The target is a bacterial acyl-CoA thioesterase of the YbgC/FadM family. Its binding site combines an exposed β-strand edge with a neighbouring helix and several loops. Any effect on binding described here, like every structure, is predicted by computation rather than measured.

Target sequence: MENRLAVKVYYEDTDALGVVYYANYLKYFERSRTELIAGMGKTVREWNEDGYNFVVVKMTIKFHQPGKLGDECEVRTKIVPGSDYKLKMHQRLYRGEQLLTEADVHIACLDEDLTIRELPEMLVVWDDD

Starting minibinder, 74 residues: NIVLDAVEAILDFLLPDYSGEPMTITIELDFDAASDEPSFVLLAVERDGGVTTVPFEFNLGDGRRVDVRITIEN

Here is the predicted structure of the unmutated complex.
Amino acid sequence: MENRLAVKVYYEDTDALGVVYYANYLKYFERSRTELIAGMGKTVREWNEDGYNFVVVKMTIKFHQPGKLGDECEVRTKIVPGSDYKLKMHQRLYRGEQLLTEADVHIACLDEDLTIRELPEMLVVWDDD
Amino acid sequence: NIVLDAVEAILDFLLPDYSGEPMTITIELDFDAASDEPSFVLLAVERDGGVTTVPFEFNLGDGRRVDVRITIEN
């Protein structure tokens, strides 16, 4: 399962040199994760209403090349094999064919009391052999 | 998603400008810590061999604490 999200770099995203602030990459990636989950059948809001609350527990981000004002980029997000407790995603930000930033993200699910619970079964991806 | 909003604010404060150099940032959250009241505490920043570690505690005020560690490698 993969999401592709078009992202244009606006003035508000950039510092005085026209380079994207580090924190804004996290926002671009988060939007793509939100859309990926929605594309699987239920939105994050619907999951929250059903007592499933997603939290990032680990994120490793590699910054290769800066995004710049006016760039037209694409976030690509895919689910990789995880477990019934851990949703793993690999995310990449491209400008054309150039990889700007990539991330590995581990996501857990909490119940309404903020205690770790199993992921919804439809979001579980096993390593098939 | 209060904890991730806090992480984003910390990154904006610590790394306001992109230097253009390749860099890796690792963010780890530990939700099983205990706490007695809401708080945010930035602990001592550690630097070792080009690796900078920024630990902080985010207390939810309901008996739960999130220990966050941001590691920056150039």

The binder's first strand pairs with the target's edge, with backbone hydrogen bonds joining binder M23, I25, I27 and L29 to target F63, I61, M59 and V57. Its first helix lies against target L26 and K27, and the following loop meets target V19, Y22 and P66. Each variant makes substitutions in the incumbent, the best binder so far, and is compared with it.

## Variant 1: L60M

What does L60M do in a binder loop?

Prediction: It scores level with the incumbent, which stays. Neither leucine nor methionine makes steady contact with the target here, so the swap has little obvious way to matter.

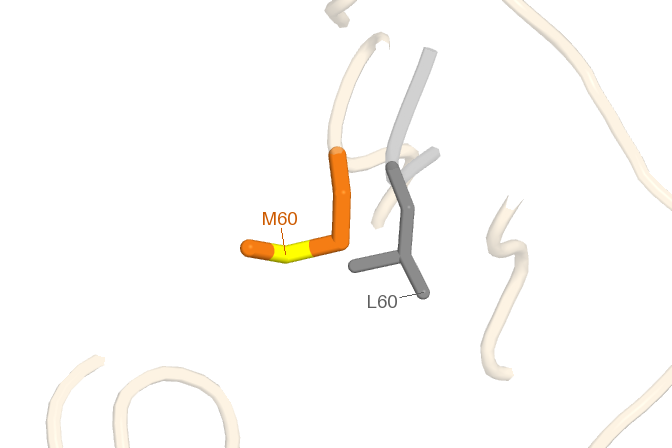
L60M, with the old binder laid onto the new pose, the old side chain gray and the new orange; target residues, blue in close-ups, are too distant to appear. These views use one predicted model apiece and draw its polar contacts as dashes; the description keeps to bonds found in a majority of the models.

## Variant 2: D17K + Y18F

How does the loop after the binder's first helix take D17K + Y18F?

Prediction: The pair scores about the same as the incumbent and is not kept. K17 removes a like-charge pairing with target D15 but hardly reaches that residue. F18 gives up target V19 and gains H64 and Q65, while binder S19 loses its backbone hydrogen bond to target Y22. Gains and losses may cancel.

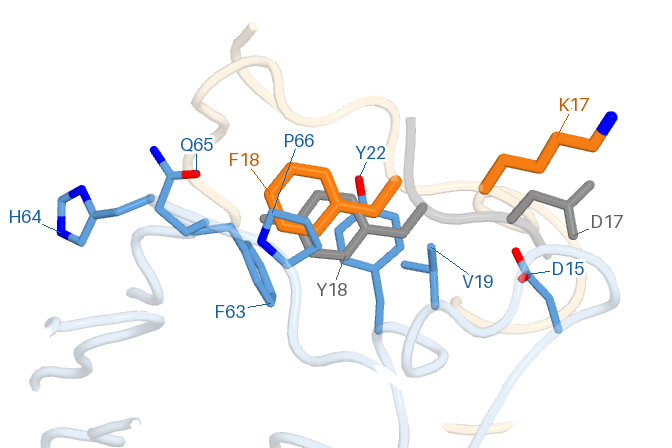
D17K + Y18F among target D15, V19, Y22 and F63 through P66.

## Variant 3: L4N

What follows when L4N puts a polar side chain early in the first helix?

Prediction: The score is essentially unchanged, and L4 stays. Leucine rests against target V56, whereas asparagine only grazes target E30. That hydrophobic contact appears to contribute little.

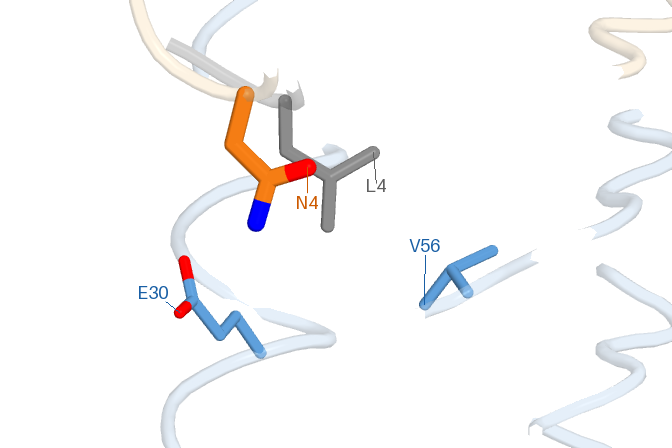
L4N with target E30 and V56.

## Variant 4: M23F + I27A

How does M23F + I27A fare, enlarging one first-strand side chain and shrinking another?

Prediction: It scores below the incumbent and is dropped. M23 lay against target Y22 and F63, and I27 paired with target M59. The variant cannot be placed reliably on the target, so contacts cannot say which substitution is responsible.

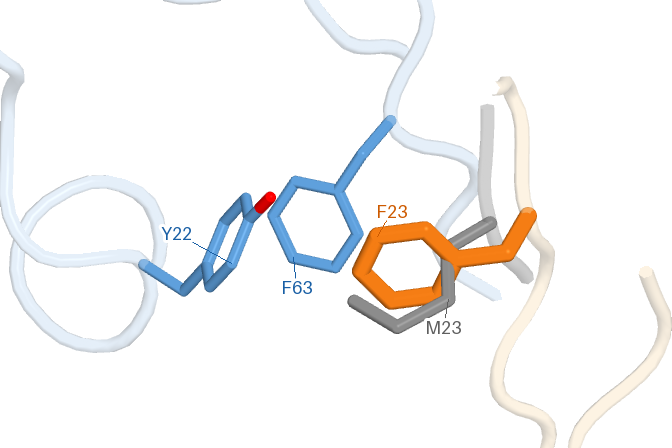
M23F beside target Y22 and F63.

## Variant 5: S19I + A33K

What comes of S19I + A33K, in the interface loop and the first strand?

Prediction: This variant scores above the incumbent and replaces it. I19 keeps serine's backbone hydrogen bond to target Y22. K33 hydrogen-bonds to the backbone of target D113, where alanine had no steady contact, while binder Y18 leaves target F63. Lysine's reach may help, but neither substitution is tested alone.

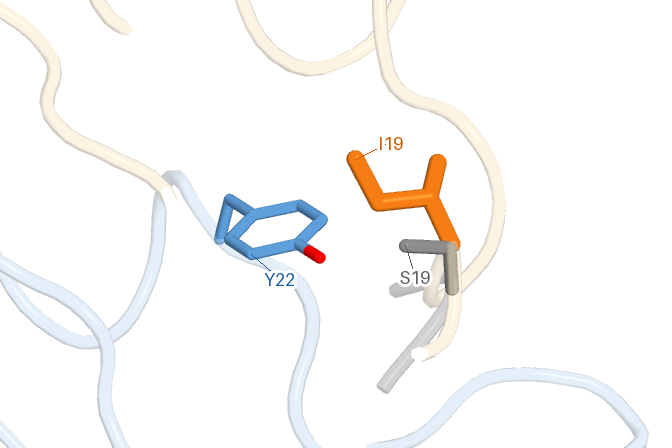
S19I next to target Y22.

## Variant 6: Y18K + M23L

What happens when Y18K + M23L changes two binder neighbours of target Y22?

Prediction: The result scores below the incumbent, which stands. L23 preserves methionine's contacts with target Y22 and F63. K18 loses the ring's packing against target V19, Y22 and P66, and takes over the backbone hydrogen bond to Y22 from binder I19, which now leans on Y22 and P66. The missing ring is a plausible cause, though the pair does not isolate it.

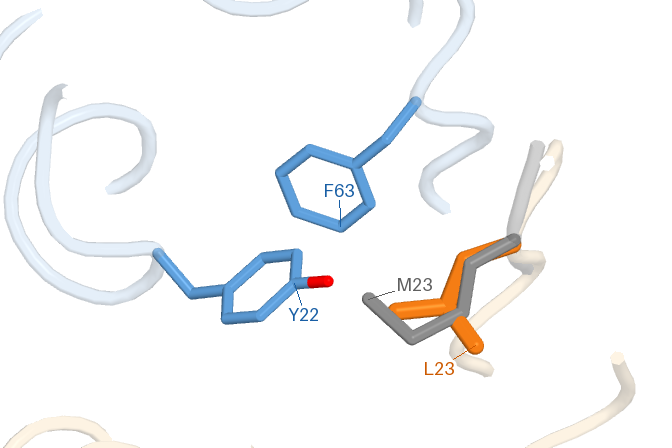
M23L with target Y22 and F63.

## Variant 7: Y18H + L29H

How do the histidines of Y18H + L29H suit the loop and first strand?

Prediction: They score far below the incumbent and are discarded. Y18 covered target V19, Y22 and P66, and L29 sat against target V57. Histidine may be too polar for these surfaces, but no trustworthy arrangement of the complex emerges to check this.

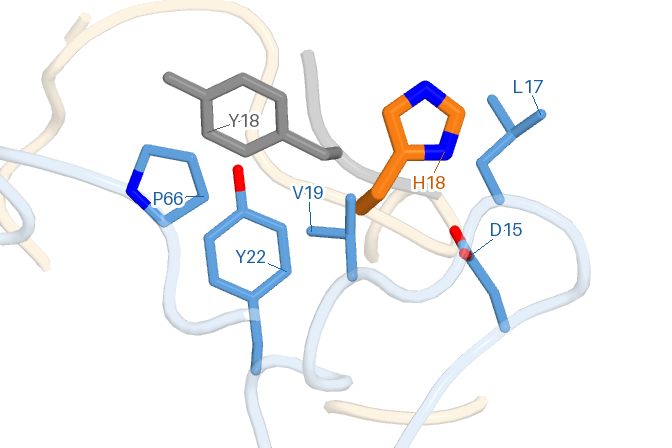
Y18H with target D15, L17, V19, Y22 and P66.

## Variant 8: L11I + F31Y

What do two conservative substitutions, L11I + F31Y, do together?

Prediction: They score above the incumbent, and both are carried forward. In the helix, I11 retains target A23 and L26 and adds Y22. On the strand, Y31 keeps an aromatic ring against target V55 and V57 and gains a hydrogen bond to the backbone of V56, presumably through its hydroxyl. Binder L29 also picks up V56. Either substitution, or both, could account for the gain.

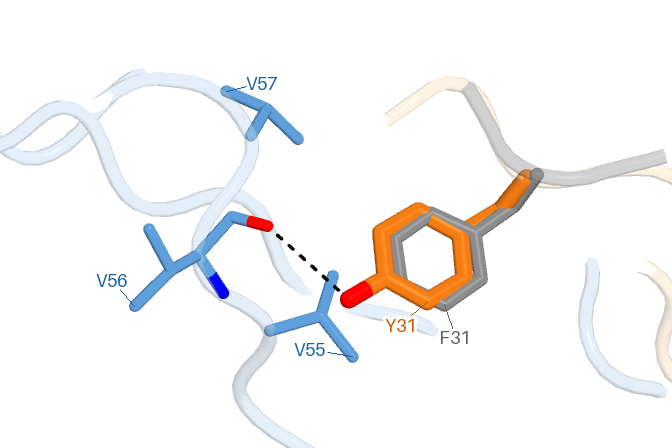
F31Y alongside target V55, V56 and V57.

## Variant 9: Y18K

What does the loop substitution Y18K do on its own?

Prediction: It scores far below the incumbent, so tyrosine stays. The ring's contacts with target V19 and P66 vanish, and lysine merely brushes target Y22. Binder I11 also loses target A23 and L26, and binder D17 moves away from the like charge of target D15. A flat ring seems to seat this loop, and perhaps the helix before it, in a way that a flexible, charged chain does not.

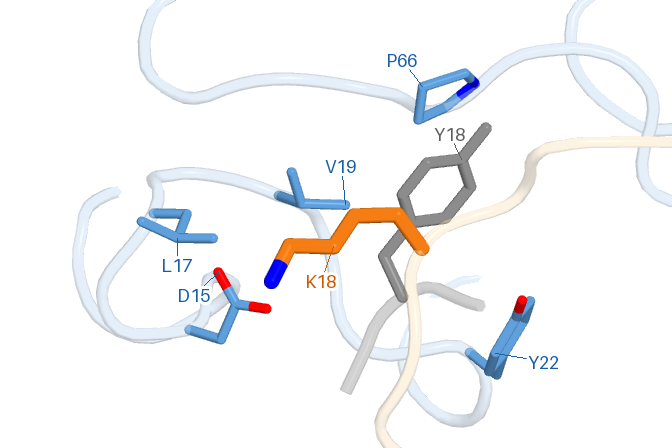
Y18K with target D15, L17, V19, Y22 and P66.

## Variant 10: A44P

What is the effect of A44P in another binder loop?

Prediction: A44P scores above the incumbent and takes its place. Neither residue touches the target steadily, so contacts do not explain the result. Proline restricts the backbone and might steady the binder's fold, but that is conjecture.

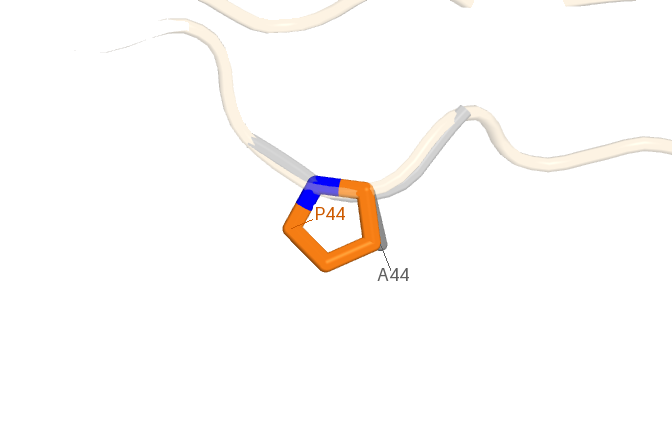
A44P, with no target residue near enough to draw.

## Variant 11: L15A + I27L

Where does L15A + I27L land, trimming a loop residue and reshaping a strand residue?

Prediction: It scores far below the incumbent and is set aside. A15 still meets target Y22, and L27 keeps both packing and backbone pairing with target M59. The changes lie around the helix: binder E8 loses target L26 and binder I11 loses target A23, while binder D12 and P16 find new contacts at target Y21 through A23. The helix may shift because alanine fills less space, or because leucine suits a strand less well than isoleucine.

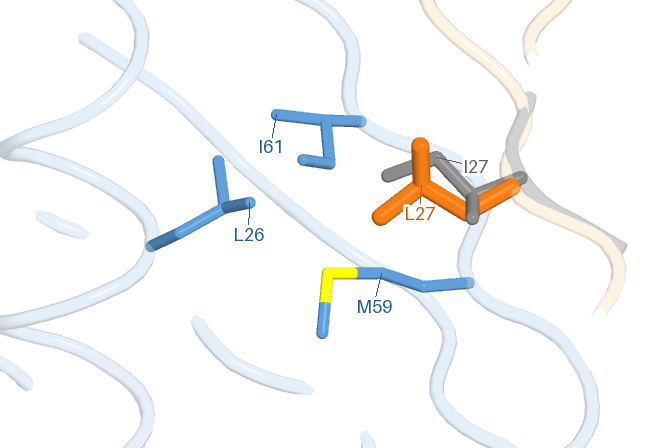
I27L near target L26, M59 and I61.

## Variant 12: N1Y + K33R

How does N1Y + K33R, at the binder's N-terminus and on its first strand, compare?

Prediction: It scores below the incumbent, and neither substitution is kept. N1 only skimmed target E30, whereas Y1 lies against target T34, V44 and F54. R33, like lysine, makes only glancing contact around target D113 and L114. These contacts do not explain the drop, a reminder that a larger interface need not score higher.

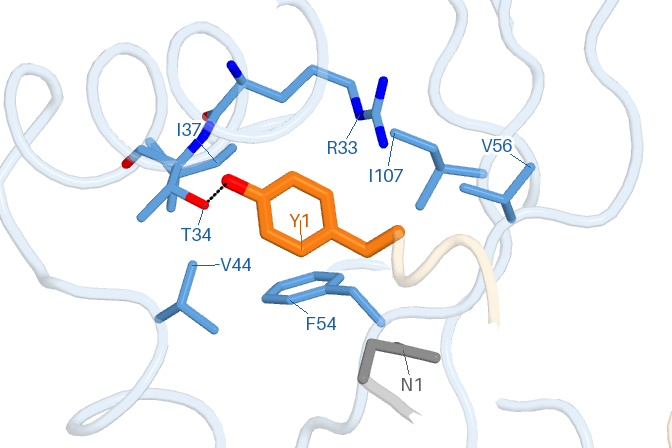
N1Y, with the old binder laid onto the new pose, among target residues including T34, V44 and F54.

## Variant 13: M23L + K33P

How does the first strand respond to M23L + K33P?

Prediction: The variant scores on a par with the incumbent, which remains. L23 reproduces methionine's contacts with target Y22 and F63. P33 gives up lysine's faint contacts with target D113, L114 and T115, suggesting that they are not essential.

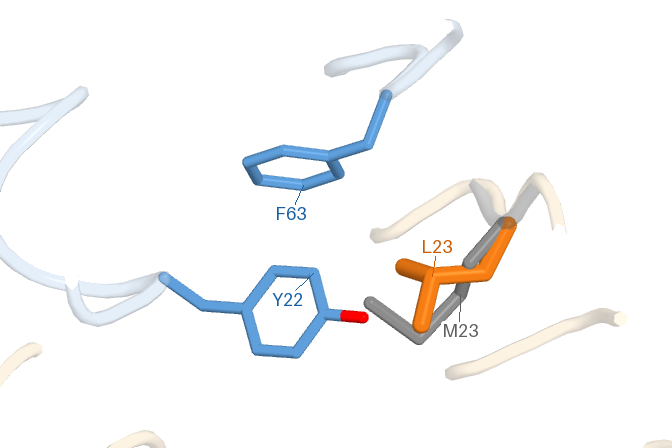
M23L against target Y22 and F63.

## Variant 14: E8P

What happens when E8P places proline in the first helix?

Prediction: E8P scores below the incumbent and is rejected. Glutamate lay across target A23, L26 and K27 and formed a salt bridge with K27, despite the like charge of target E30 nearby. Proline scarcely reaches those three residues and lacks the amide hydrogen that a helix uses. Binder I19 and I27 also lose packing, though binder T24 gains some. Lost contacts and helix strain could both contribute.

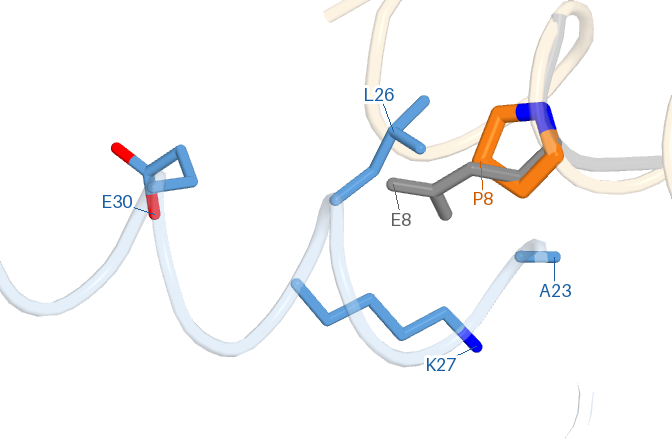
E8P facing target A23, L26, K27 and E30.

## Variant 15: E8L + L29F

What does E8L + L29F do by adding hydrophobic surface to helix and strand?

Prediction: The pair scores below the incumbent, so E8 and L29 stay. L8 still covers target A23, L26 and K27 but cannot form the salt bridge. F29 keeps leucine's contacts with target V56 and V57, while binder I27 loses its packing against target M59. The missing charge would fit E8P too, but crowding by phenylalanine is also possible.

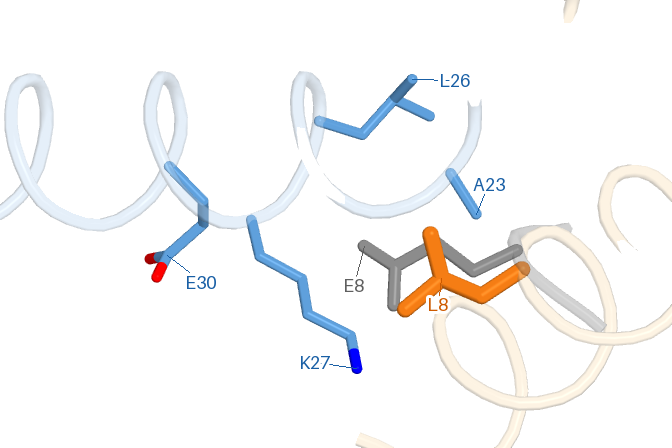
E8L facing target A23, L26, K27 and E30.

## Variant 16: L29K + D62E

What results from L29K + D62E, on the first strand and in a later loop?

Prediction: This variant scores far below the incumbent and is dropped. K29 keeps the backbone pairing and hydrogen-bonds to the backbone of target V56, but loses side-chain contact with target V57. Binder Y31 loses its own bond to V56, and E62 gives up a marginal contact with target L114. A charge among the valines is the likelier cause, although it is not tested alone.

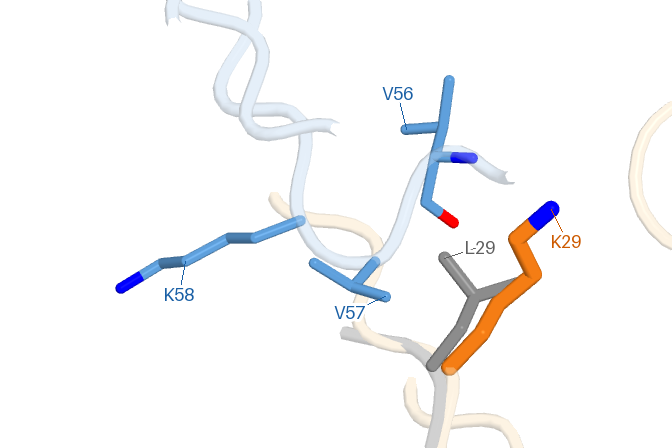
L29K beside target V56, V57 and K58.

## Variant 17: M23L + R64M

How does M23L + R64M, on the binder's first and fifth strands, turn out?

Prediction: It scores above the incumbent and succeeds it. L23 holds the same contacts with target Y22 and F63, and M64 rests on target L114 as arginine did, while binder I19 loses its packing against Y22. Uncharged methionine may suit a leucine neighbour better. However, the contacts show no clear gain, and M23L is never tested alone, so the credit belongs to the pair.

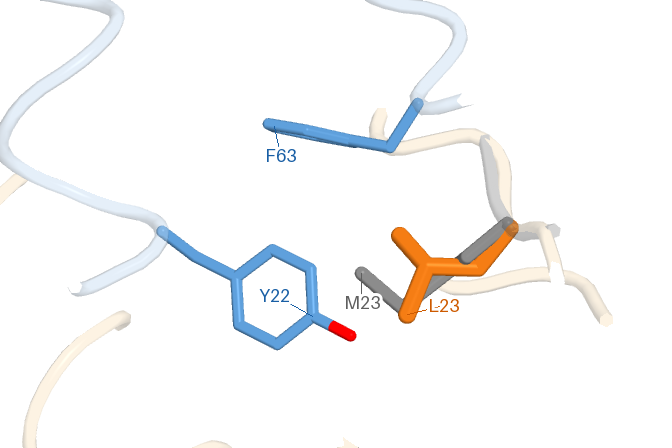
M23L next to target Y22 and F63.

## The resulting design

Variant 17 is the best overall and scores far above the start, with a confidently predicted interface. It carries L11I + S19I + M23L + F31Y + A33K + A44P + R64M.

Final sequence: NIVLDAVEAIIDFLLPDYIGEPLTITIELDYDKASDEPSFVLLPVERDGGVTTVPFEFNLGDGMRVDVRITIEN

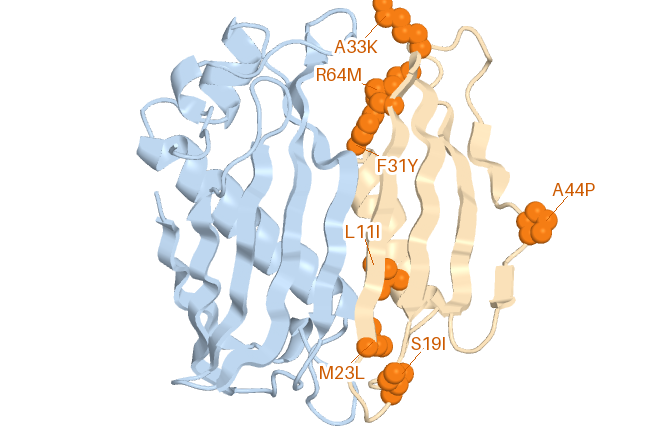
The whole final complex, with the target pale blue, the binder pale orange and side chains that differ from the start as orange spheres.

## What this target wants

The predictions favor a binder strand whose positions 23, 25, 27 and 29 pair with the target's edge from F63 to V57 and present aliphatic side chains. Leucine or methionine fits at 23, isoleucine at 25 and 27, and leucine at 29. Tyrosine at 31 offers both a ring for target V55 and V57 and a hydrogen bond to the backbone of V56.

Beside that strand, they favor glutamate at binder position 8 opposite target K27, isoleucine at 11 and leucine at 15 around target Y22, and an aromatic ring at 18, tyrosine or perhaps phenylalanine, against target P66. At the rim, binder M64 suits target L114, and binder P44 helps without steady contact.

The predictions argue against lysine at binder position 18 and proline at 8. With less certainty, because the substitutions come in pairs, they also disfavor histidine at 18, polar or bulkier residues at 29, leucine at 8, and alanine at 15 or 27.